# Tuning an antibody Fv against a Spo0A domain protein

The target is a sporulation initiation factor Spo0A C-terminal domain-containing protein.

Target sequence: MIVSELSTQVNDLLRPMGITRNLSAYSILCQCLELVCEQEDRLQAVEKDIYTPIADRRRCEPKAIQSAVRRAAKGAWLTNPEYVQQLAGYPLTGAPSAVQFIEMLYNALVRAA

Starting Fv, each chain numbered sequentially: VH: QVQLVQSGAEVKKPGSSVKVSCKASGGTFSYFALSWVRQAPGQGLEWMGWIYPRHGATNYAQKFQGRVIITADESSNTAYMELNSLKSEDTAVYYCAKDAYTRSRSRYYYEFGIFDIWGQGTMVTVSS VL: DIVLTQTPLSLPVSLGDQASISCRSSQSLEFIPGFILLHWYLQKPGQSPKLLIYKASNRASGVPDRFSGSGSGTDFTLKISRVEAEDLGVYFCSQSLDFKYVTFGAGTKLELK

Structure prediction before any mutation:
Amino acid sequence: MIVSELSTQVNDLLRPMGITRNLSAYSILCQCLELVCEQEDRLQAVEKDIYTPIADRRRCEPKAIQSAVRRAAKGAWLTNPEYVQQLAGYPLTGAPSAVQFIEMLYNALVRAA
Amino acid sequence: QVQLVQSGAEVKKPGSSVKVSCKASGGTFSYFALSWVRQAPGQGLEWMGWIYPRHGATNYAQKFQGRVIITADESSNTAYMELNSLKSEDTAVYYCAKDAYTRSRSRYYYEFGIFDIWGQGTMVTVSS
Amino acid sequence: DIVLTQTPLSLPVSLGDQASISCRSSQSLEFIPGFILLHWYLQKPGQSPKLLIYKASNRASGVPDRFSGSGSGTDFTLKISRVEAEDLGVYFCSQSLDFKYVTFGAGTKLELK
């Protein structure tokens, strides 16, 4: 039940930016958010504490995880820039960085609770 | 805690301009949006616009577009609202207000449009 | 533009009464389900507005628990369980759903009979 509710919230959060459940970016972002929800300090060392653990599970390089998140952030910005700025809570001059995007999504989940 | 202190009351003639200041203390000015909100005597609150000092980005309510200029000086932690071509209906108290600052576990962030700190207000009277 | 309609515009009370103030929005104020961008302010006579309730139901720091907010979608209510003299003034609802734009309700004056 609690896991089901978190999954619904993440879907509602990501869908308006064109990030749907069938995309690999969706599951990568879910894994990022799960790690940050468990320990917020992971945001201070994203390659070591976020990208590497996910890359190990997926048998790919941490750089591939970072690139997937960065592409998702750029795609989100191009799809719905007003929504992305609402997630940020301040105006942006372009797409957020990979770490900014993870942090914005995490903050939105916390703000919704 | 952040405090917002505004410049003093002003009396102006129609057609002139006014520039109200809002000085922030006790916090980092560049990390939060600052909005200007006015209130005519006996009336409600009317949002005029915001500025994000770090980026210099502004946005104005359509009613004030072309007449309002919101600026900021990060070195003095001071924002300004200039209203041009004053009319008698611009007689109001002008407030500055900042976005709320919240903590979630080990993180801090500002929430747009939730005004937790307001300046004391500046009365601007426009009369012949 | 999002329009907020408050009712009543004037609410005469006796001290100790329960008071209820309504705010209705022209469109849903939920950014995502559970993420509600409707806020309440109190302006006492001769003072600046003060934040009371943010995101529909969260009391701001120092706000007594006799104040409560509720609602979702387009309909919101502020309740005061036992009105005290310091509660008199004008109550405004406000929305921040559209990142570029803030609006206020017209206000509800809480005053002694």
């Amino acid at each position: 039940m609690i896991v089901s509710e978190l999954s619904t919230q993440v879907n509602d959060l990501l869908r308006p930016m064109g990030i749907t459940r069938n995309l690999s970016a969706y599951s990568i972002l879910c894994q990022c958010l799960e790690l940050v929800c468990e320990q917020e300090d992971r945001l201070q060392a994203v390659e070591k504490d976020i990208y590497t653990p996910i890359a190990d599970r997926r048998r790919c390089e941490p750089k591939a995880i970072q690139s997937a998140v960065r592409r998702a952030a750029k795609g989100a910005w191009l799809t719905n820039p007003e929504y992305v700025q609402q997630l940020a809570g301040y105006p942006l001059t372009g797409a957020p960085s990979a770490v900014q995007f993870i942090e914005m999504l995490y903050n939105a989940l916390v703000r919704a609770a | 805690q952040v405090q917002l202190v505004q410049s003093g009351a002003e009396v102006k003639k129609p057609g002139s301009s006014v520039k109200v200041s809002c000085k922030a203390s006790g916090g980092t000015f560049s990390y939060f949006a600052l909005s200007w909100v006015r209130q005519a005597p006996g009336q409600g609150l009317e949002w005029m616009g915001w500025i994000y000092p770090r980026h210099g980005a502004t946005n104005y309510a359509q009613k004030f577009q072309g007449r309002v200029i919101i600026t900021a000086d990060e070195s003095s932690n001071t924002a300004y609202m200039e209203l041009n071509s004053l009319k008698s209906e611009d007689t109001a108290v002008y407030y500055c207000a900042k976005d709320a600052y919240t903590r979630s576990r080990s993180r801090y962030y500002y929430e747009f449009g939730i005004f937790d700190i307001w300046g004391q207000g500046t009365m601007v009277t426009v009369s012949s | 533009d999002i329009v907020l309609t408050q009712t009543p515009l004037s609410l005469p009370v006796s001290l100790g009464d329960q008071a209820s103030i309504s705010c209705r929005s022209s469109q849903s104020l939920e950014f995502i389900p559970g993420f509600i961008l409707l806020h309440w302010y109190l302006q006492k006579p001769g003072q600046s507005p003060k934040l009371l309730i943010y995101k529909a139901s969260n009391r701001a720091s120092g706000v007594p628990d006799r104040f409560s907010g509720s609602g979702s979608g387009t309909d919101f209510t502020l309740k005061i369980s036992r009105v005290e003299a310091e509660d008199l003034g004008v109550y405004f609802c406000s929305q921040s759903l559209d990142f570029k734009y803030v609006t206020f309700g017209a206000g509800t004056k809480l005053e002694l009979k």

All structures and binding effects here are model predictions, so experiments might tell a different story.

## Step 1: VL F31R + S96R + F99I

We begin in the light-chain loops. VL Phe31 rests on target Tyr83, Gln86 and Leu87, the VL Ser96 backbone hydrogen-bonds to Gln86, and VL Phe99 covers target Gln85, Gln86, Tyr90 and Pro91.

Computed binding goes down, and no reliable pose emerges. Losing both aromatic rings while adding charge may be responsible, though we cannot separate the mutations.

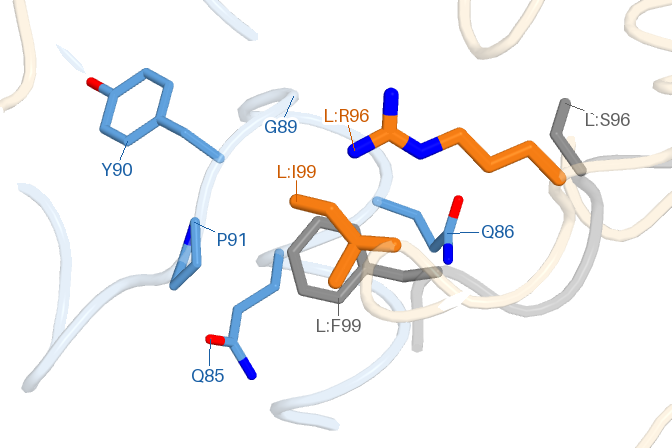
VL F99I and S96R near target Gln85, Gln86, Tyr90 and Pro91, with old side chains gray, new ones orange and target residues blue. Each close-up shows one of several predicted models, with close polar atoms joined by dashes; the text goes by what most predictions agree on, which may be fewer bonds.

## Step 2: VH Y52V

VH Tyr52, in CDR-H2, lies against the target's loop residues Tyr90 and Pro91.

The variant ranks lower, and its placement is uncertain. Valine probably lacks the reach and flat face to meet those rings.

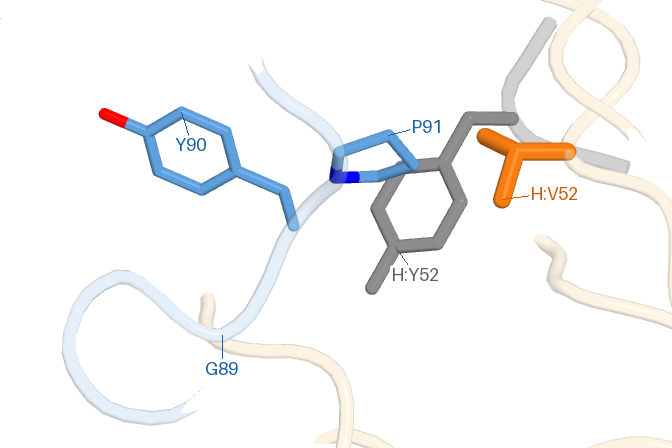
VH Y52V beside target Gly89, Tyr90 and Pro91.

## Step 3: VH A100L + F112Y + VL F99Y

In CDR-H3, VH Ala100 has no lasting target contact and VH Phe112 just grazes target Gly89. VL Phe99 spans target Gln85, Gln86, Tyr90 and Pro91.

Computed binding goes up, and this becomes the incumbent. VH Tyr112 packs on target Gly89 and Arg111 and hydrogen-bonds to Arg111 and the Gln86 backbone. VL Tyr99 adds target Gly89, while VH Leu100 makes no steady contact. Nearby, VL Ser96 loses its hydrogen bond, and VH Tyr52 and Ala57 leave target Pro91. The added hydroxyls plausibly suit this partly polar surface, but credit belongs to the set.

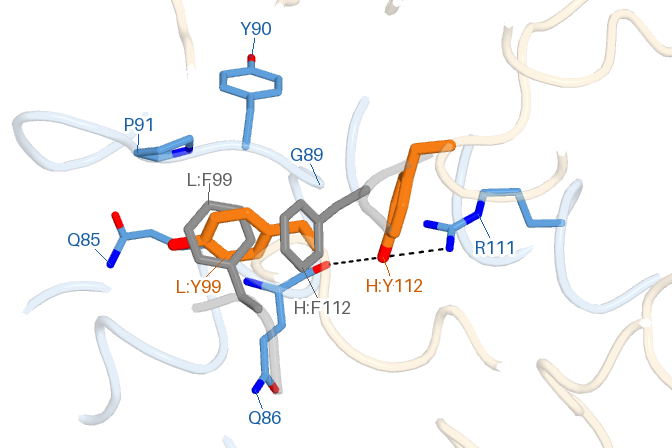
VL F99Y and VH F112Y with target Gln86, Gly89, Tyr90, Pro91 and Arg111.

## Step 4: VH R107E + E111V

VH Arg107 leans on target Glu40, and VH Glu111 forms a salt bridge with target Arg111.

By the score, the result is far inferior, with no dependable pose. Both changes look electrostatically costly: one puts an acid beside an acid, and the other removes a charge partner.

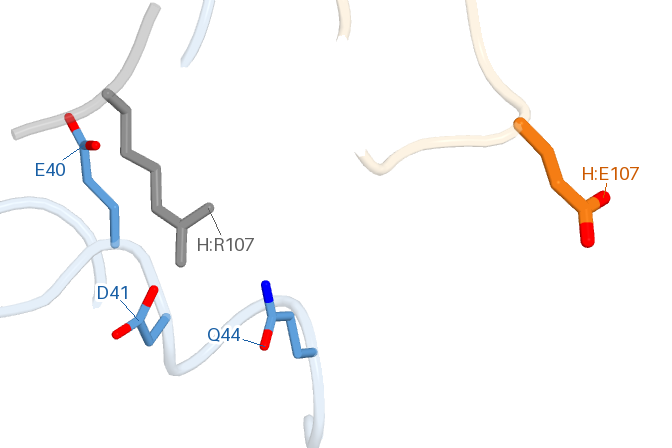
VH R107E, overlaid on the incumbent's pose, near target Glu40, Asp41 and Gln44.

## Step 5: VH S104R + E111D + VL Y99F

VH Ser104 touches target Val110, VH Glu111 pairs with target Arg111, and VL Tyr99 covers target Gln85, Gln86 and the Gly89 to Pro91 loop.

Computed binding drops sharply, and the complex is poorly defined. Aspartate may be too short for the salt bridge, or arginine too bulky for serine's place. The phenylalanine merely restores a starting residue.

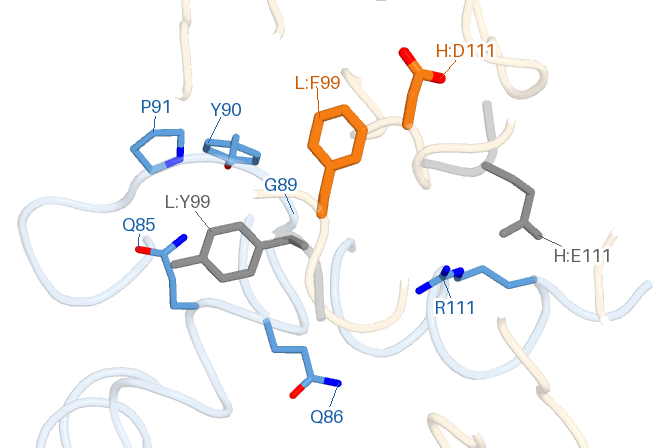
VL Y99F and VH E111D with target Gln86, Tyr90, Pro91 and Arg111.

## Step 6: VL A60F

VL Ala60 sits in CDR-L2, without any steady target contact.

This one ranks lower. The phenylalanine finds no partner either, yet VH Tyr112 stops packing on target Arg111 and VL Tyr99 leaves target Gly89. The effect seems indirect.

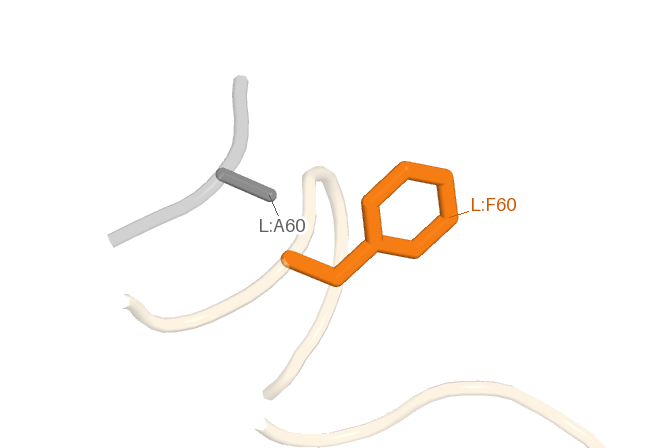
VL A60F, with no target residue near enough to draw.

## Step 7: VH Y109N + VL F31L

VH Tyr109 contacts target Val110. VL Phe31 nestles among target Leu13, Tyr83, Gln86 and Leu87.

The pair ranks far lower, and the pose shifts. VH Asn109 has no stable contact, VL Leu31 keeps only target Tyr83 and Gln86, and VH Arg105 loses its bond to the target Cys37 backbone. VH Asn59 reaches target Pro91, but that apparently cannot offset the lost hydrophobic packing.

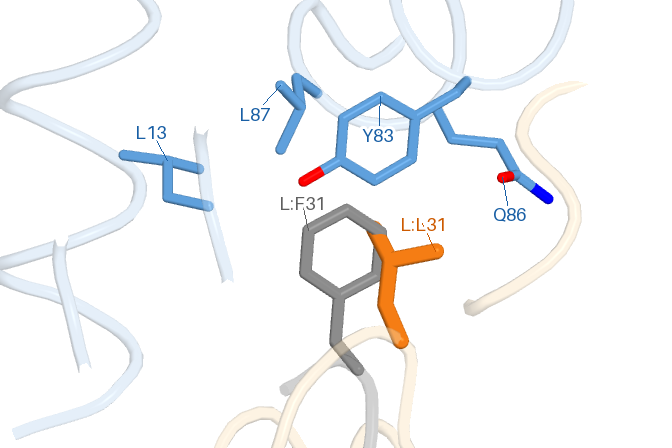
VL F31L among target Leu13, Tyr83, Gln86 and Leu87.

## Step 8: VH Y109M + VL I32H + D98L

VH Tyr109 rests on target Val110, VL Ile32 lies against target Asp12 and Leu13, and VL Asp98 sits near the like-charged target Glu82.

Computed binding goes down steeply, leaving no trustworthy pose. Any relief of repulsion is evidently outweighed, perhaps because histidine fits isoleucine's site poorly.

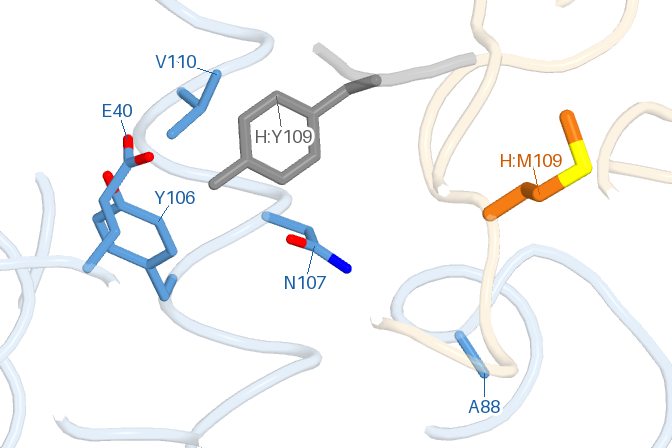
VH Y109M, overlaid on the incumbent's pose, near target Tyr106, Asn107 and Val110.

## Step 9: VL G34M

VL Gly34, in CDR-L1, only brushes target Ala112.

The mutant is far inferior by the score and cannot be placed with confidence. There may be no room for a side chain, or the loop may need glycine's backbone freedom.

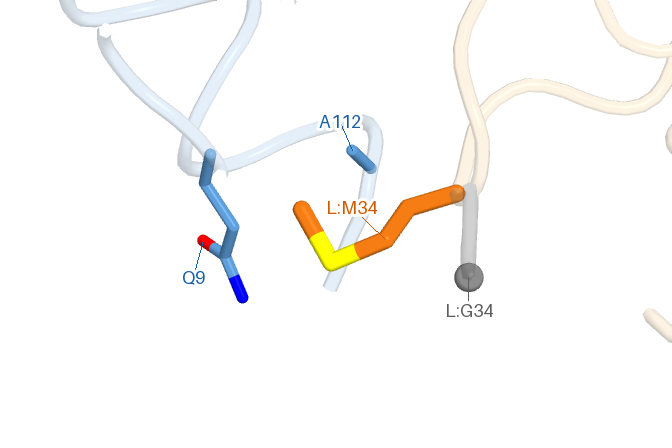
VL G34M near target Gln9 and Ala112.

## Step 10: VH G56N

Here is another glycine, VH Gly56 in CDR-H2, with no persistent target contact.

The design ranks higher and takes over as incumbent. The asparagine makes no steady contact either, so the contacts leave this gain unexplained.

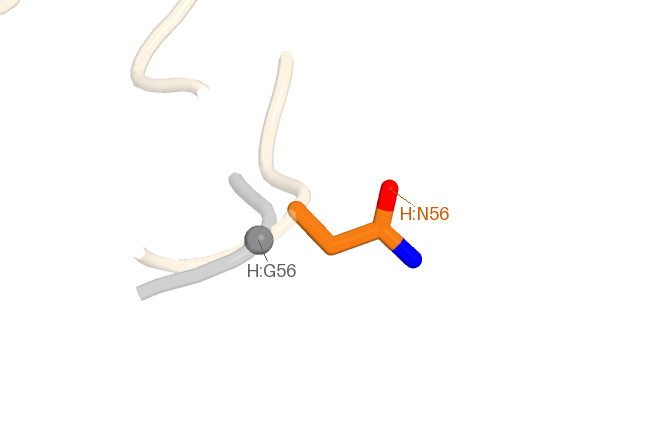
VH G56N, with no target residue within drawing range.

## Step 11: VH Y109K + VL I32D

VH Tyr109 now packs on target Val110 and Arg111, while VL Ile32 still meets target Asp12 and Leu13.

Computed binding falls a long way, and no clear pose forms. Each new residue probably faces its own charge: lysine near target Arg111, aspartate near target Asp12.

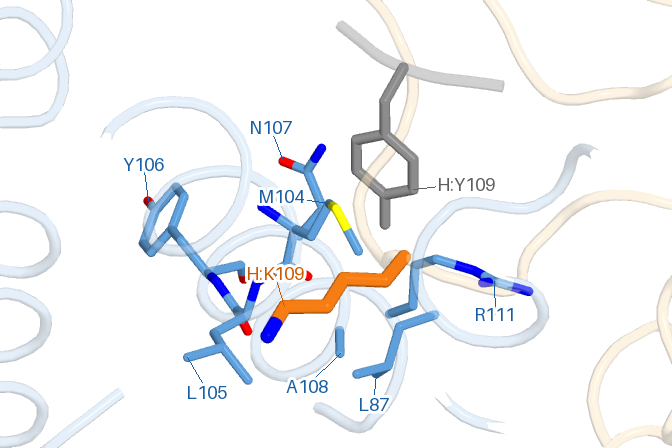
VH Y109K, overlaid on the incumbent's pose, near target Tyr106, Asn107 and Arg111.

## Step 12: VH T102Y + R103K

Neither VH Thr102 nor VH Arg103, both in CDR-H3, holds a steady contact with the target.

The variant is superior by the score, so both mutations join the incumbent. VH Tyr102 just skims target Arg111 and VH Lys103 has no lasting partner, but VH Arg107 gains a hydrogen bond to target Asn107. The pair may help by settling the loop.

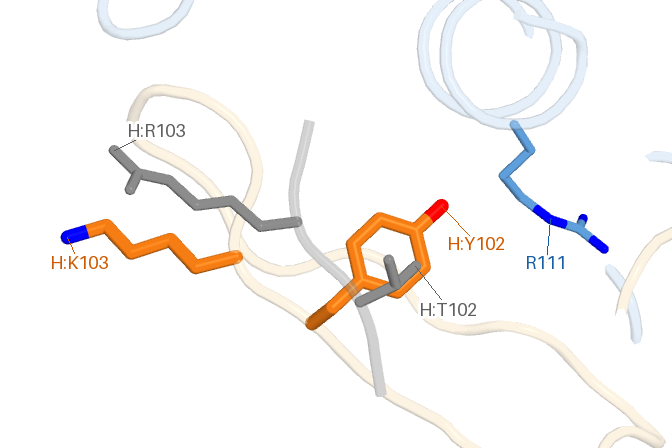
VH T102Y and R103K with target Arg111.

## Step 13: VH S106A + Y109L + Y110H

VH Ser106 hydrogen-bonds to target Glu40 and Asp41. VH Tyr109 now bonds to Glu40 too, and packs on target Tyr106, Asn107 and Val110. The VH Tyr110 backbone bonds to target Arg111.

This combination ranks far lower, without a credible pose. Stripping hydroxyls from beside the acidic patch may contribute, but no single mutation can be blamed.

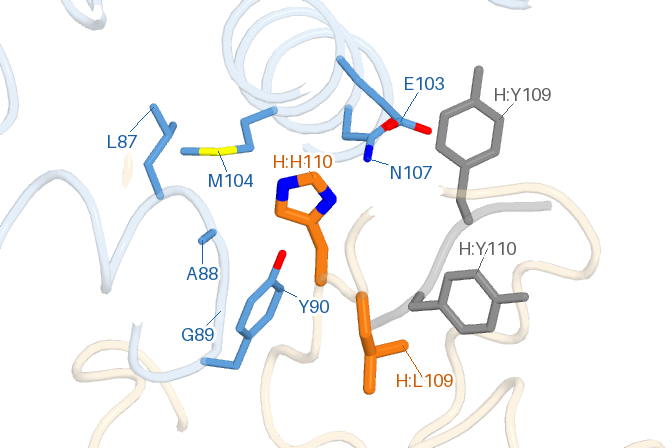
VH Y109L and Y110H, overlaid on the incumbent's pose, near target Leu87, Glu103 and Asn107.

## Step 14: VL I32K

We return to VL Ile32, which packs on target Asp12 and Leu13.

Computed binding goes down markedly, and the pose is unresolved. Lysine could in principle pair with the aspartate, but this site seems to want nonpolar packing on the leucine. That also fits the variants carrying histidine and aspartate here.

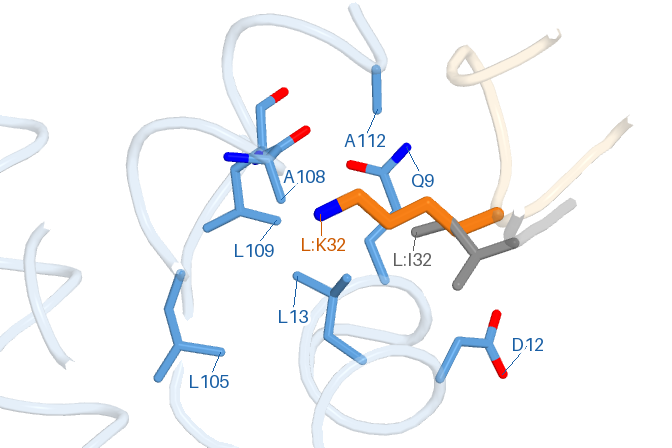
VL I32K near target Gln9, Asp12, Leu13 and Ala108.

## Step 15: VL F35W

VL Phe35 lies on target Arg111 and Ala112, near the end of that chain.

By the score, tryptophan is far inferior. It keeps both contacts and adds target Ala108, while VH Tyr102 gains target Val110. These contacts do not explain the loss, though the larger ring may strain the fit.

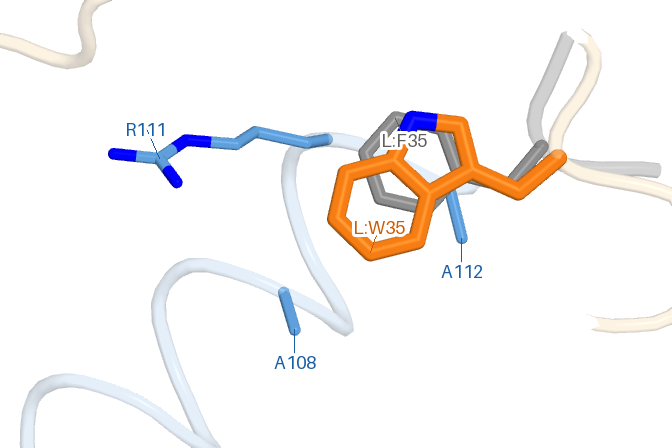
VL F35W against target Ala108, Arg111 and Ala112.

## Step 16: VH W50Y + R105Q + VL F31Q

VH Trp50 packs on target Tyr90 and Pro91. VH Arg105 leans on target Glu40 and hydrogen-bonds to target Tyr106 and the Cys37 and Glu38 backbones. VL Phe31 fills the patch around target Leu13 and Tyr83.

The design ranks much lower, with no settled pose. It probably weakens separate anchors all at once.

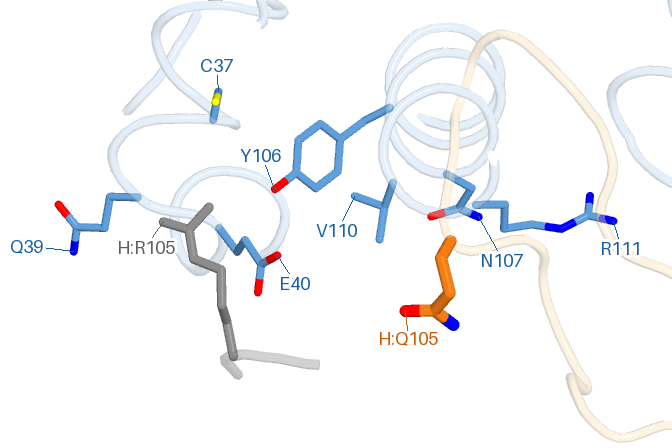
VH R105Q, overlaid on the incumbent's pose, near target Cys37, Glu40 and Tyr106.

## Step 17: VH Y109V

VH Tyr109 hydrogen-bonds to target Glu40 and packs on target Tyr106, Asn107 and Val110.

Computed binding goes up, and the valine is kept. It packs on target Val110 and Arg111, while VH Ser104 picks up a hydrogen bond to Glu40. A compact, branched side chain appears sufficient. Earlier replacements here all came with other mutations, so they never showed that tyrosine was required.

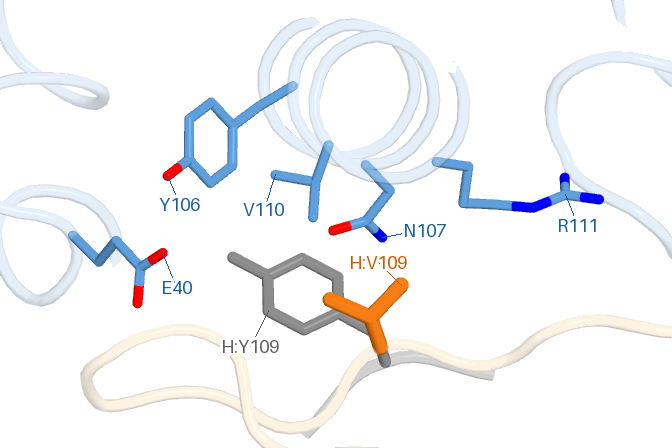
VH Y109V with target Glu40, Tyr106, Val110 and Arg111.

## What this target wants

The best design overall carries VH G56N + A100L + T102Y + R103K + Y109V + F112Y and VL F99Y. Its computed binding is far above the starting design's, and its interface is predicted with confidence.

Final Fv: VH: QVQLVQSGAEVKKPGSSVKVSCKASGGTFSYFALSWVRQAPGQGLEWMGWIYPRHNATNYAQKFQGRVIITADESSNTAYMELNSLKSEDTAVYYCAKDLYYKSRSRYVYEYGIFDIWGQGTMVTVSS VL: DIVLTQTPLSLPVSLGDQASISCRSSQSLEFIPGFILLHWYLQKPGQSPKLLIYKASNRASGVPDRFSGSGSGTDFTLKISRVEAEDLGVYFCSQSLDYKYVTFGAGTKLELK

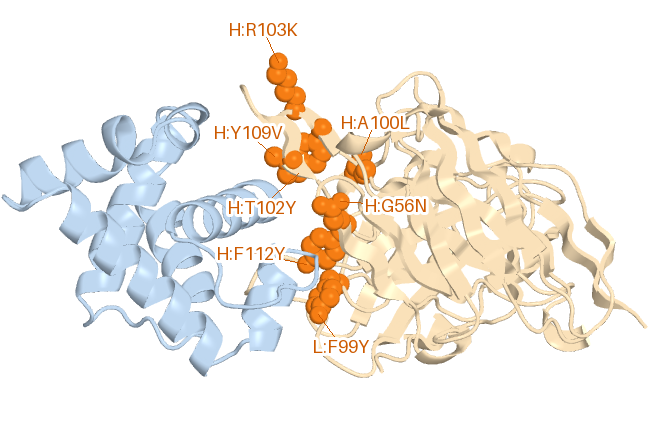
The whole final complex, with the target pale blue, the Fv pale orange and side chains that differ from the start as orange spheres.

The predictions favor aromatic side chains around the target's Gly89 to Pro91 loop, supplied by VH Trp50, VH Tyr112 and VL Tyr99. They also favor nonpolar CDR-L1 residues: VL Phe31 and Ile32 over target Leu13, and VL Phe35 on target Arg111 and Ala112.

Around target Glu40, the preferred design offers hydrogen-bond donors and positive charge through VH Ser104, Arg105, Ser106 and Arg107. Salt bridges join VH Arg107 to target Glu103, VH Glu111 to target Arg111, and VL Lys100 to target Glu82. A small hydrophobic residue at VH 109 suits target Val110.

The clearest things to avoid, by these predictions, are lysine at VL 32, extra bulk at VL 34, 35 or 60, and shrinking VH Tyr52 to valine. The combined mutations also argue, less directly, against polar replacements for VL Phe31 and against disturbing the charge pairs of CDR-H3.